Nanobody design against a bacterial HEPN domain-containing protein

The chemical problem at this site was how to cover a largely helical surface on which acidic and basic side chains lie among tyrosines and aliphatic groups. A binder has to pack against the nonpolar parts without leaving nearby charges buried and unpaired. The target was a bacterial HEPN domain-containing protein, and the binder was a 118-residue nanobody. All structures and binding effects described here were computed, and none was measured.

Target sequence: MEDKYYSELVLIRMERAAELLKDAEELLINGSYKSANNRAYYAIEKAINALLIDKHIETKTHNGALKMFNVEYVRVENAYFTDEDYRLIAKAEQIRSVSDYDDFYVASKEETKKQVENAQYLIDKIKAYFHYEKN

Starting nanobody: EVQLVESGGGLVQPGGSLTLSCAASGFTFSRSIMAWYRQAPGKKRELVAGIDSNGRTFYMDSVKGRFTISRDNAKNSVYLQMNSLRAEDTAVYYCAAWLSLTSLEVYWGQGTLVTVSS

Folding the sequences together gives this model.
Amino acid sequence: MEDKYYSELVLIRMERAAELLKDAEELLINGSYKSANNRAYYAIEKAINALLIDKHIETKTHNGALKMFNVEYVRVENAYFTDEDYRLIAKAEQIRSVSDYDDFYVASKEETKKQVENAQYLIDKIKAYFHYEKN
Amino acid sequence: EVQLVESGGGLVQPGGSLTLSCAASGFTFSRSIMAWYRQAPGKKRELVAGIDSNGRTFYMDSVKGRFTISRDNAKNSVYLQMNSLRAEDTAVYYCAAWLSLTSLEVYWGQGTLVTVSS
Repeated sequence: MEDKYYSELVLIRMERAAELLKDAEELLINGSYKSANNRAYYAIEKAINALLIDKHIETKTHNGALKMFNVEYVRVENAYFTDEDYRLIAKAEQIRSVSDYDDFYVASKEETKKQVENAQYLIDKIKAYFHYEKN
Repeated sequence: EVQLVESGGGLVQPGGSLTLSCAASGFTFSRSIMAWYRQAPGKKRELVAGIDSNGRTFYMDSVKGRFTISRDNAKNSVYLQMNSLRAEDTAVYYCAAWLSLTSLEVYWGQGTLVTVSS
């Protein structure tokens, strides 16, 4: 019972992550770089939340989720997720924040493309961690 | 009709090397995420290595530095070079594919047996 509930939540979060990543790619192609940065980060956030839900961990803030990811998935023995993965997530959040709130920030195509590619990499790595099997 | 066909498994001594291949058909290979999984008797199937459509790779910790995943989009193939093999690497190895960026559904090959034994 409990395992099925969390497995369904994990799937819902991963499906949302995939949707947001597709949105980020479309926004990048259309030249909407700040919006692409926004969607790329939220795609990552949903996938990170799926990892935390898998451990029955709930958080209320972006910083809380990143901290728990670091503690539960990076700072462990034989870790699959690395310090570089953590840094990519933190950078994506920083770029999302300036894209959303800094009137003077100018998002470039090359920087935005890198953020979308980083989001793709992180989500693919998380998909492989879960290896969802359809019944 | 997605098909993933593994080959290259066999018996090898500890410390030896083996190259696994997976030939893919029925989808746009260059847009796929490819991975190798393995399953030993009585154990859960576990990720070994993955490679995304941009060629970025990731590995389970116990195989880092020993195994290398690669892909050849011209041949619709993914490879796993396994070096410094250990008895614990004995398993059926499965090729896996996600067909696109947004796909969560994984497709499996039939598997190829790798036995590491003296």

Numbering runs sequentially along each chain and follows no antibody scheme. In the starting model, the binder's CDR2 lay against target Y80 and the helical stretch from N118 to A128. CDR3 reached the target helix spanning M14 to E25, along with K127 and K134, and the framework added contacts at the margins. Each candidate was built on the baseline, meaning the best design up to that point.

The first candidate swapped R to G at position 56, L to Y at position 101 and L to F at position 104. Its predicted affinity stood far below that of the starting design. In CDR2, R56 had hydrogen-bonded to target N118 and rested on Y121, while the CDR3 leucines had covered target residues including L21 and M14. The variant could not be placed reliably, so its new contacts were unknown.

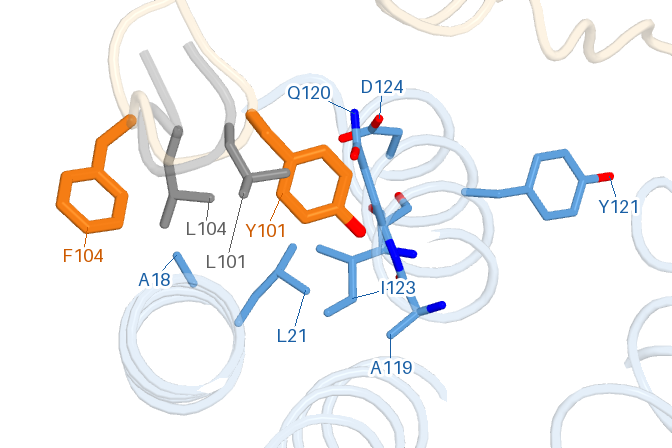
The swaps to F104 and Y101 are overlaid on the baseline pose near target A18, L21 and Q120, with old side chains gray, new ones orange and target residues blue. Here and below, any dashes link polar atoms that lie close in one sampled model; the text counts only contacts that most of the models share.

The second candidate combined R to Y at position 56, L to E at position 101 and T to N at position 102. Predicted affinity went down sharply. Binder L101 had lain against target L21, E25 and Q120, and binder T102 against target A18 and K22. No dependable pose emerged, though a new carboxylate near target E25 could plausibly have been repelled.

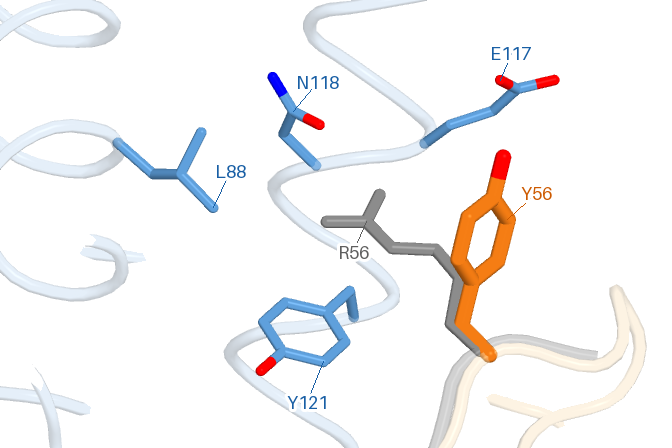
R to Y at position 56 is overlaid on the baseline pose beside target E117, N118 and Y121.

Next came three CDR3 swaps: W to Y at position 98, S to Y at position 100 and V to T at position 106. The binder was expected to grip much more loosely than the baseline. W98 had covered target K127 and A128, whereas binder S100 and V106 had only grazed the surface. Shrinking the ring or crowding the loop might have hurt, but the new geometry was too uncertain to tell.

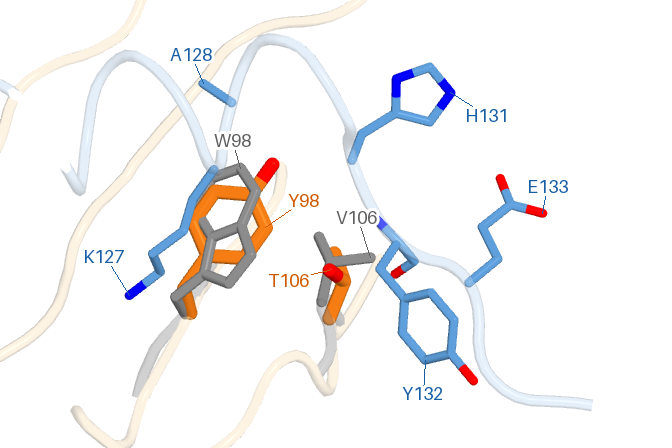
The swaps to Y98 and T106 are overlaid on the baseline pose near target K127, A128 and Y132.

The fourth candidate swapped S to G at position 100, L to I at position 101 and V to A at position 106. Its modelled affinity stood above the baseline's. G100 gained a backbone hydrogen bond to target K127, and I101 kept its own while adding contact with target K22. Binder A106 now bonded backbone to backbone with target Y132 and K134. Smaller side chains may have let the main chain approach more closely. All three swaps were carried forward.

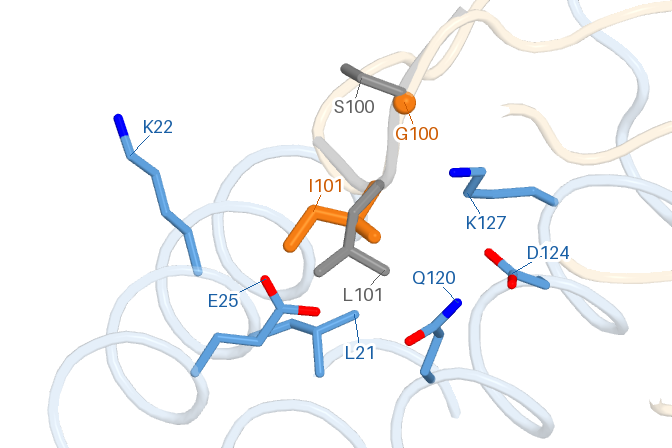
The swaps to I101 and G100 are shown with target L21, K22, E25 and K127.

The fifth candidate took R to Y at position 56, E to W at position 105 and A to Y at position 106. Predicted affinity fell steeply. In the baseline, binder E105 formed a salt bridge with target K134, which tryptophan cannot do, and A106 lay close to the target backbone. Bulky rings may have fitted poorly there, although no trustworthy complex was obtained.

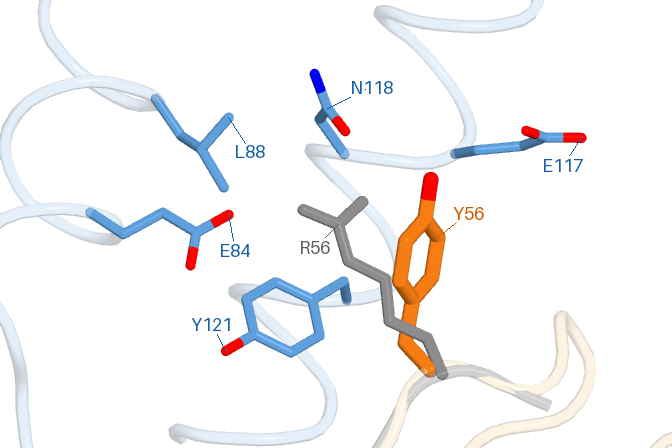
R to Y at position 56 is superimposed on the baseline pose near target E84, N118 and Y121.

The sixth candidate joined R to Y at position 56 with W to Q at position 98 and L to K at position 104. The computed grip was far looser than the baseline's, and the binding geometry was unresolved. Beyond the loss of the arginine, polar groups replaced the tryptophan over target K127 and A128 and the leucine beside target M14, probably sacrificing nonpolar packing.

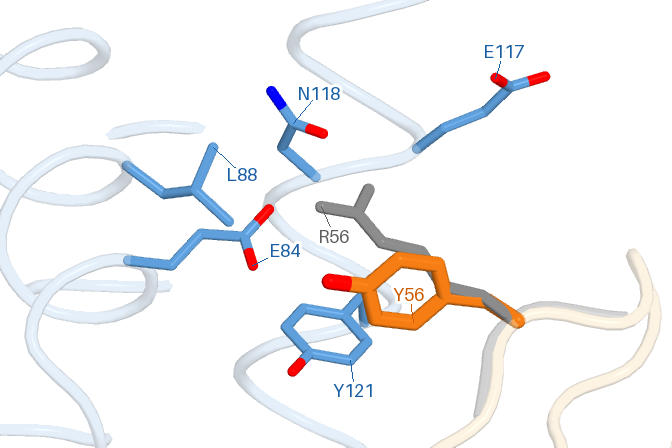
R to Y at position 56 is laid onto the baseline pose among target L88, N118 and Y121.

The seventh candidate swapped R to G at position 56, E to I at position 105 and A to P at position 106. Its predicted affinity lay far below the baseline's. Glycine left no side chain to reach target N118 and Y121, and the other swaps altered the segment facing target Y132 to K134. With no reliable structure, the contacts could not apportion the loss.

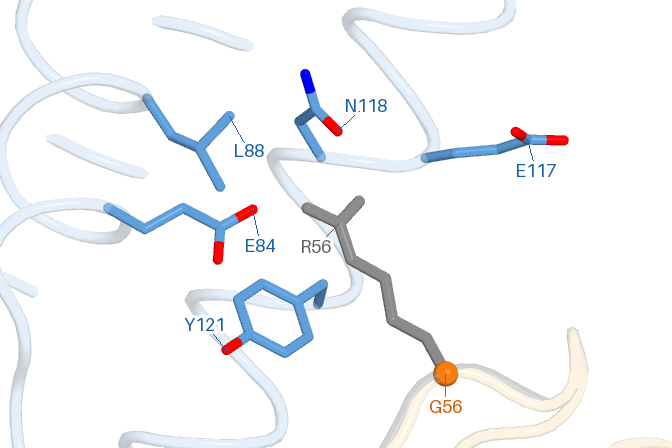
R to G at position 56 is overlaid on the baseline pose beside target N118 and Y121.

Two CDR2 swaps followed, D to R at position 52 and S to L at position 53. Predicted affinity dropped a long way. Binder D52 had sat near the like charge of target D124, so arginine offered a complementary charge, but it may have been too long for the space. Leucine also could not keep the serine's hydrogen bond to target Q120. The variant's placement remained uncertain.

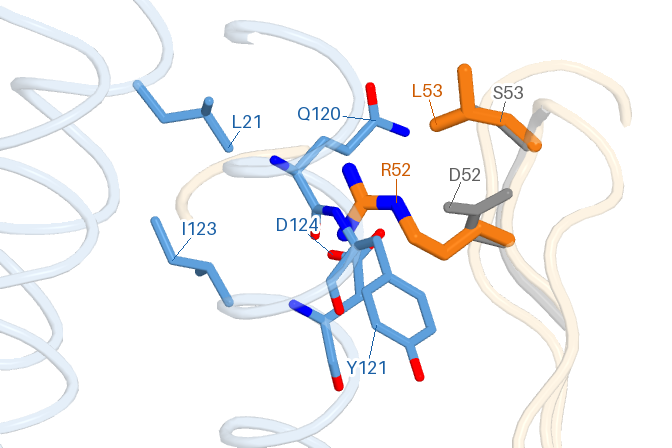
The swaps to R52 and L53 are overlaid on the baseline pose near target Q120, Y121 and D124.

The ninth candidate swapped R to T at position 31 and D to N at position 52. The binder was predicted to grip more tightly than the baseline. N52 stayed against target D124 and now hydrogen-bonded to it, replacing a repulsive carboxylate with an amide of similar size. That was the likelier source of the gain, since position 31 in CDR1 made no lasting contact before or after, but neither swap was tested alone. Both entered the baseline.

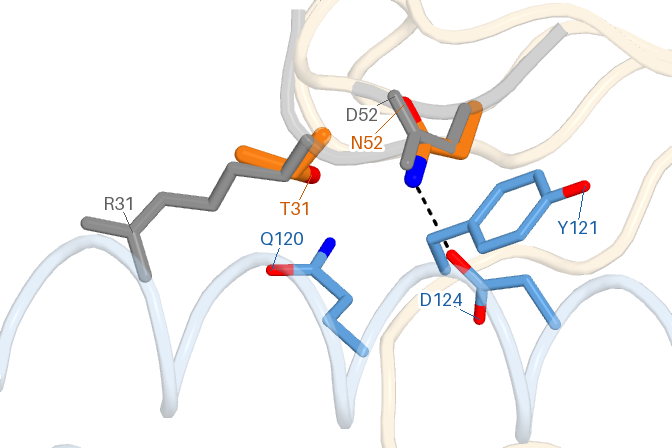
The swaps to N52 and T31 are shown with target Q120, Y121 and D124.

The tenth candidate took S to Y at position 53, R to F at position 56 and E to R at position 105. Its computed affinity stood below the baseline's. Y53 hydrogen-bonded to target E25 as well as Q120. Binder F56 lay against target E117 and Y121 but lost the bond to N118, and binder R105 traded the salt bridge with target K134 for a bond to the E133 backbone. The new interactions apparently did not repay those lost.

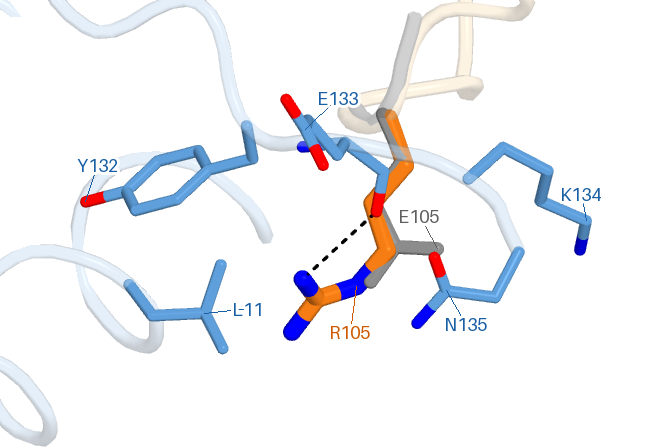
E to R at position 105 is shown beside target Y132, E133 and K134.

The eleventh candidate swapped F to R at position 58, E to S at position 105 and Y to W at position 107. Predicted affinity went down heavily, and no convincing pose was found. In CDR2, F58 had nestled among target Y80, Y121, D124, K125 and A128, while the other two binder residues had touched target K134. A flexible cation was probably a poor substitute for the ring, especially beside target K125.

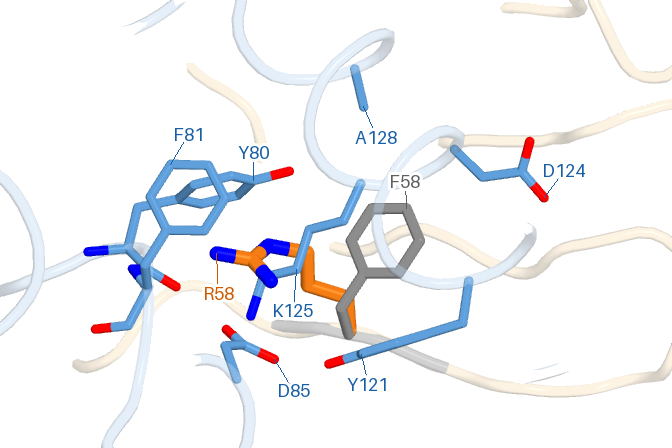
F to R at position 58 is overlaid on the baseline pose among target Y80, Y121 and K125.

The twelfth candidate paired F to L at position 58 with I to V at position 101. The expected grip was much weaker than the baseline's. Both swaps kept nonpolar character but removed volume, one beside target Y80 and Y121 and the other beside target K22. Greasiness alone therefore seemed insufficient at one or both positions, although the new contacts could not be established.

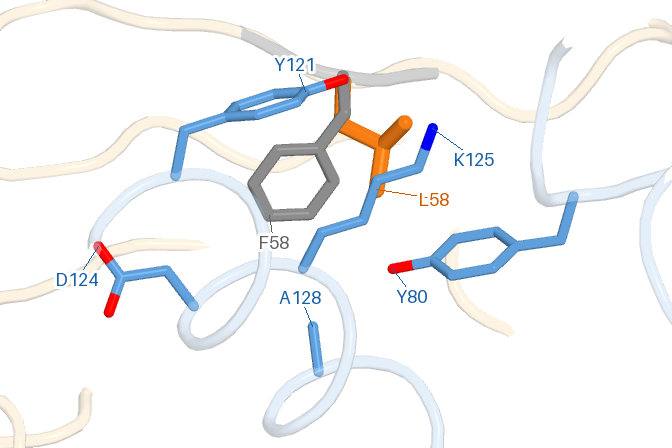
F to L at position 58 is laid onto the baseline pose near target Y80, Y121 and A128.

The thirteenth candidate swapped N to I at position 52, E to H at position 105 and Y to W at position 107. Its predicted affinity came out below the baseline's. I52 touched target Y121 and D124 without the hydrogen bond, and binder H105 and W107 both met target K134 with no salt bridge. Elsewhere, binder R56 gained a salt bridge to target E84, while binder N54 lost its bond to target Q120. The polar losses may have outweighed that gain.

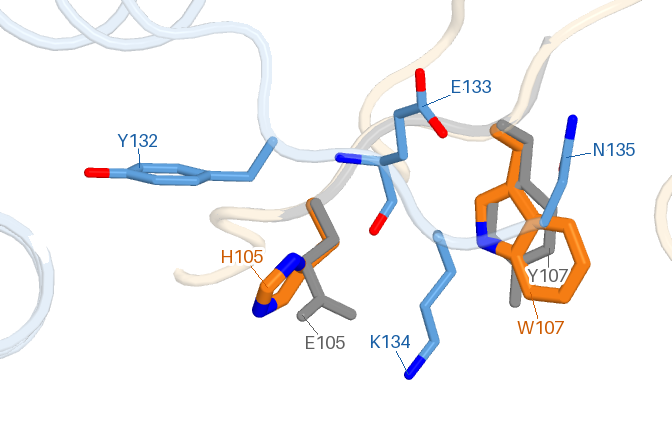
The swaps to H105 and W107 are shown with target Y132, E133 and K134.

The fourteenth candidate combined I to L at position 33, E to I at position 105 and A to P at position 106. Predicted affinity went up. In CDR1, L33 kept contact with target D124 and also reached K127. Binder I105 rested on target K134 without a salt bridge, and binder P106 and G100 no longer made backbone bonds to the target. Meanwhile binder I101 and T102 picked up target E25 and A18, respectively. Better packing, perhaps with a loop stiffened by proline, may have compensated. All three swaps were kept. The seventh candidate had shared I105 and P106, which cast suspicion on its G56, though the two also differed at positions 31, 33 and 52.

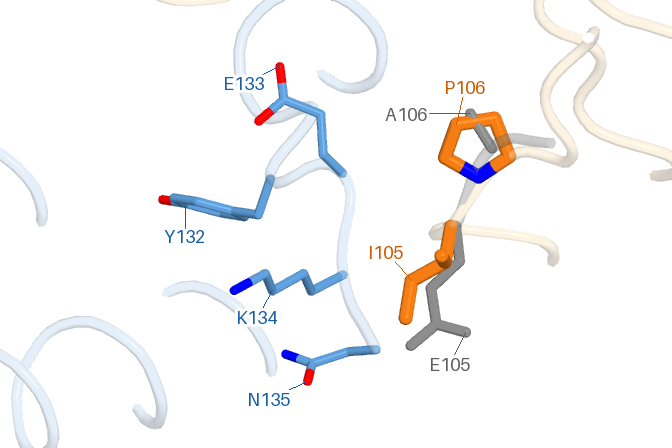
The swaps to I105 and P106 are shown beside target Y132 through N135.

The fifteenth candidate took N to K at position 54, F to E at position 58 and I to H at position 101. The binder was modelled as gripping far more loosely than the baseline. K54 lost the asparagine's bond to target Q120. Binder E58 hydrogen-bonded to target Y80 but gave up Y121, D124 and A128, and binder H101 bonded to target E25 while losing the backbone bond to K127. New hydrogen bonds seemed poor compensation for these losses.

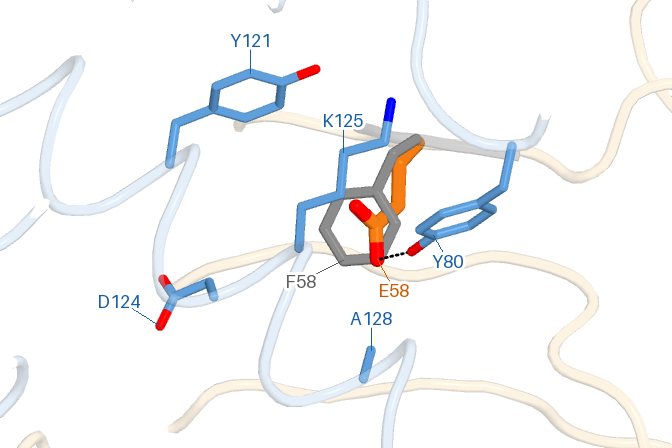
F to E at position 58 is shown among target Y80, Y121, D124 and K125.

The sixteenth candidate swapped N to K at position 52, G to Q at position 100 and L to Y at position 104. Its computed affinity stood far below the baseline's. Larger side chains replaced the asparagine bonded to target D124, the glycine skimming target K127 and the leucine against target M14 and E15. Crowding was plausible, but there was no settled pose to confirm it.

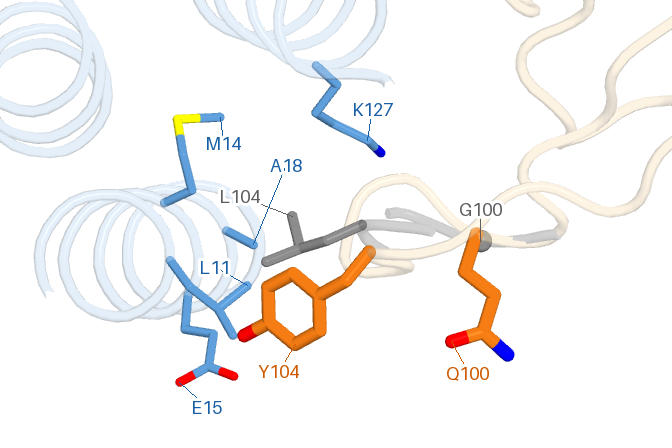
The swaps to Y104 and Q100 are overlaid on the baseline pose near target M14, E15 and K127.

The seventeenth candidate brought L to R at position 33, F to N at position 58 and W to S at position 98. Predicted affinity fell sharply, and the complex could not be modelled with confidence. All three original side chains had pressed on the target helix between D124 and A128, so the polar replacements probably stripped away much of its nonpolar cover.

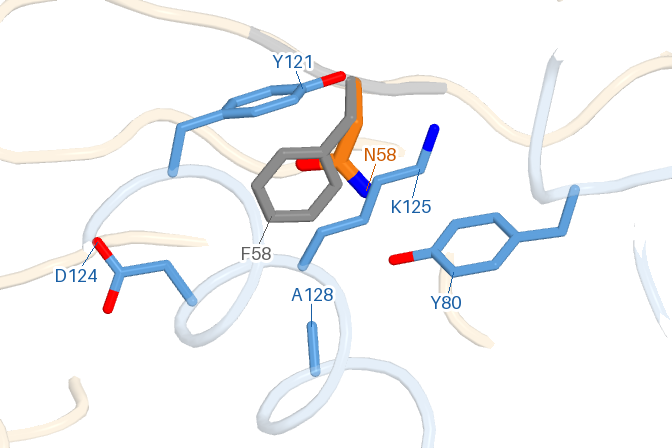
F to N at position 58 is superimposed on the baseline pose near target Y80, K125 and A128.

The eighteenth candidate swapped S to N at position 53, F to H at position 58 and L to F at position 104. The predicted grip was much looser than the baseline's. N53 preserved the bond to target Q120. Binder H58 bonded to target Y80 but no longer touched Y121, D124 or A128. Binder F104 kept target M14 but left E15 and K127 for L11, F130 and H131, and binder L33 also lost target K127. Thinner packing along the central helix was a likely cause.

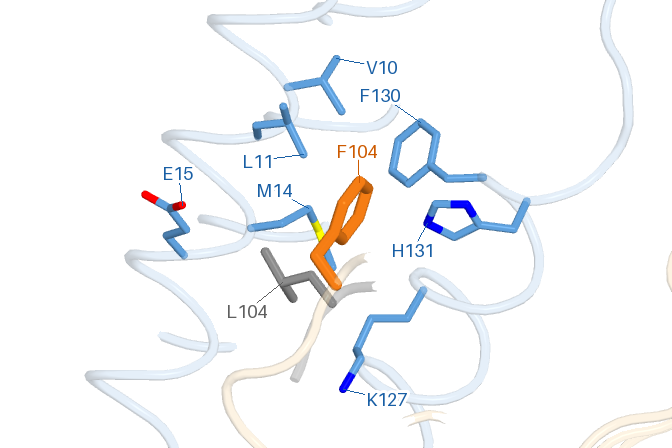
L to F at position 104 is shown with target L11, M14, F130 and H131.

The fourteenth candidate was the best overall, with a confidently modelled interface and predicted binding far better than at the start. It carried T31, L33, N52, G100, I101, I105 and P106.

Final nanobody: EVQLVESGGGLVQPGGSLTLSCAASGFTFSTSLMAWYRQAPGKKRELVAGINSNGRTFYMDSVKGRFTISRDNAKNSVYLQMNSLRAEDTAVYYCAAWLGITSLIPYWGQGTLVTVSS

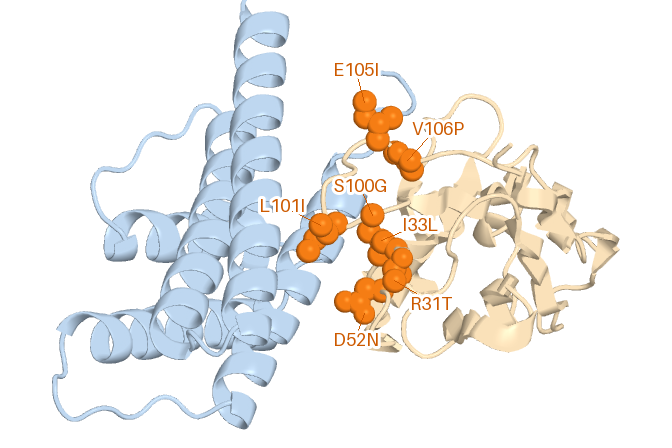
The whole final complex is shown with the target pale blue, the binder pale orange and the side chains that differ from the start as orange spheres.

Taken together, the predictions favored close nonpolar packing along the target helix from Y121 to A128, supplied by binder F58, W98 and L33. On the target's M14 to E25 helix they favored the aliphatic binder residues I101 and L104, with T102 between them and the CDR3 backbone bonding to target K127 from positions 101 and 103. In CDR2 they favored a compact neutral amide at 52 facing target D124, small polar residues at 53 and 54 for target Q120, and arginine at 56 for target N118 and Y121. Framework residues Y37, R45, L47, D61 and W108 also made contact but were never varied.

The predictions disfavored every candidate that replaced binder R56, F58, W98 or L104, put a long cation at 52, or put a large side chain at 100. Those swaps always came with others, so their individual costs remain inferences. The salt bridge from binder position 105 and the backbone bonds from 106 proved dispensable in one combination. Trading broad, well-fitted packing for a new hydrogen bond was a pattern the predictions argued against.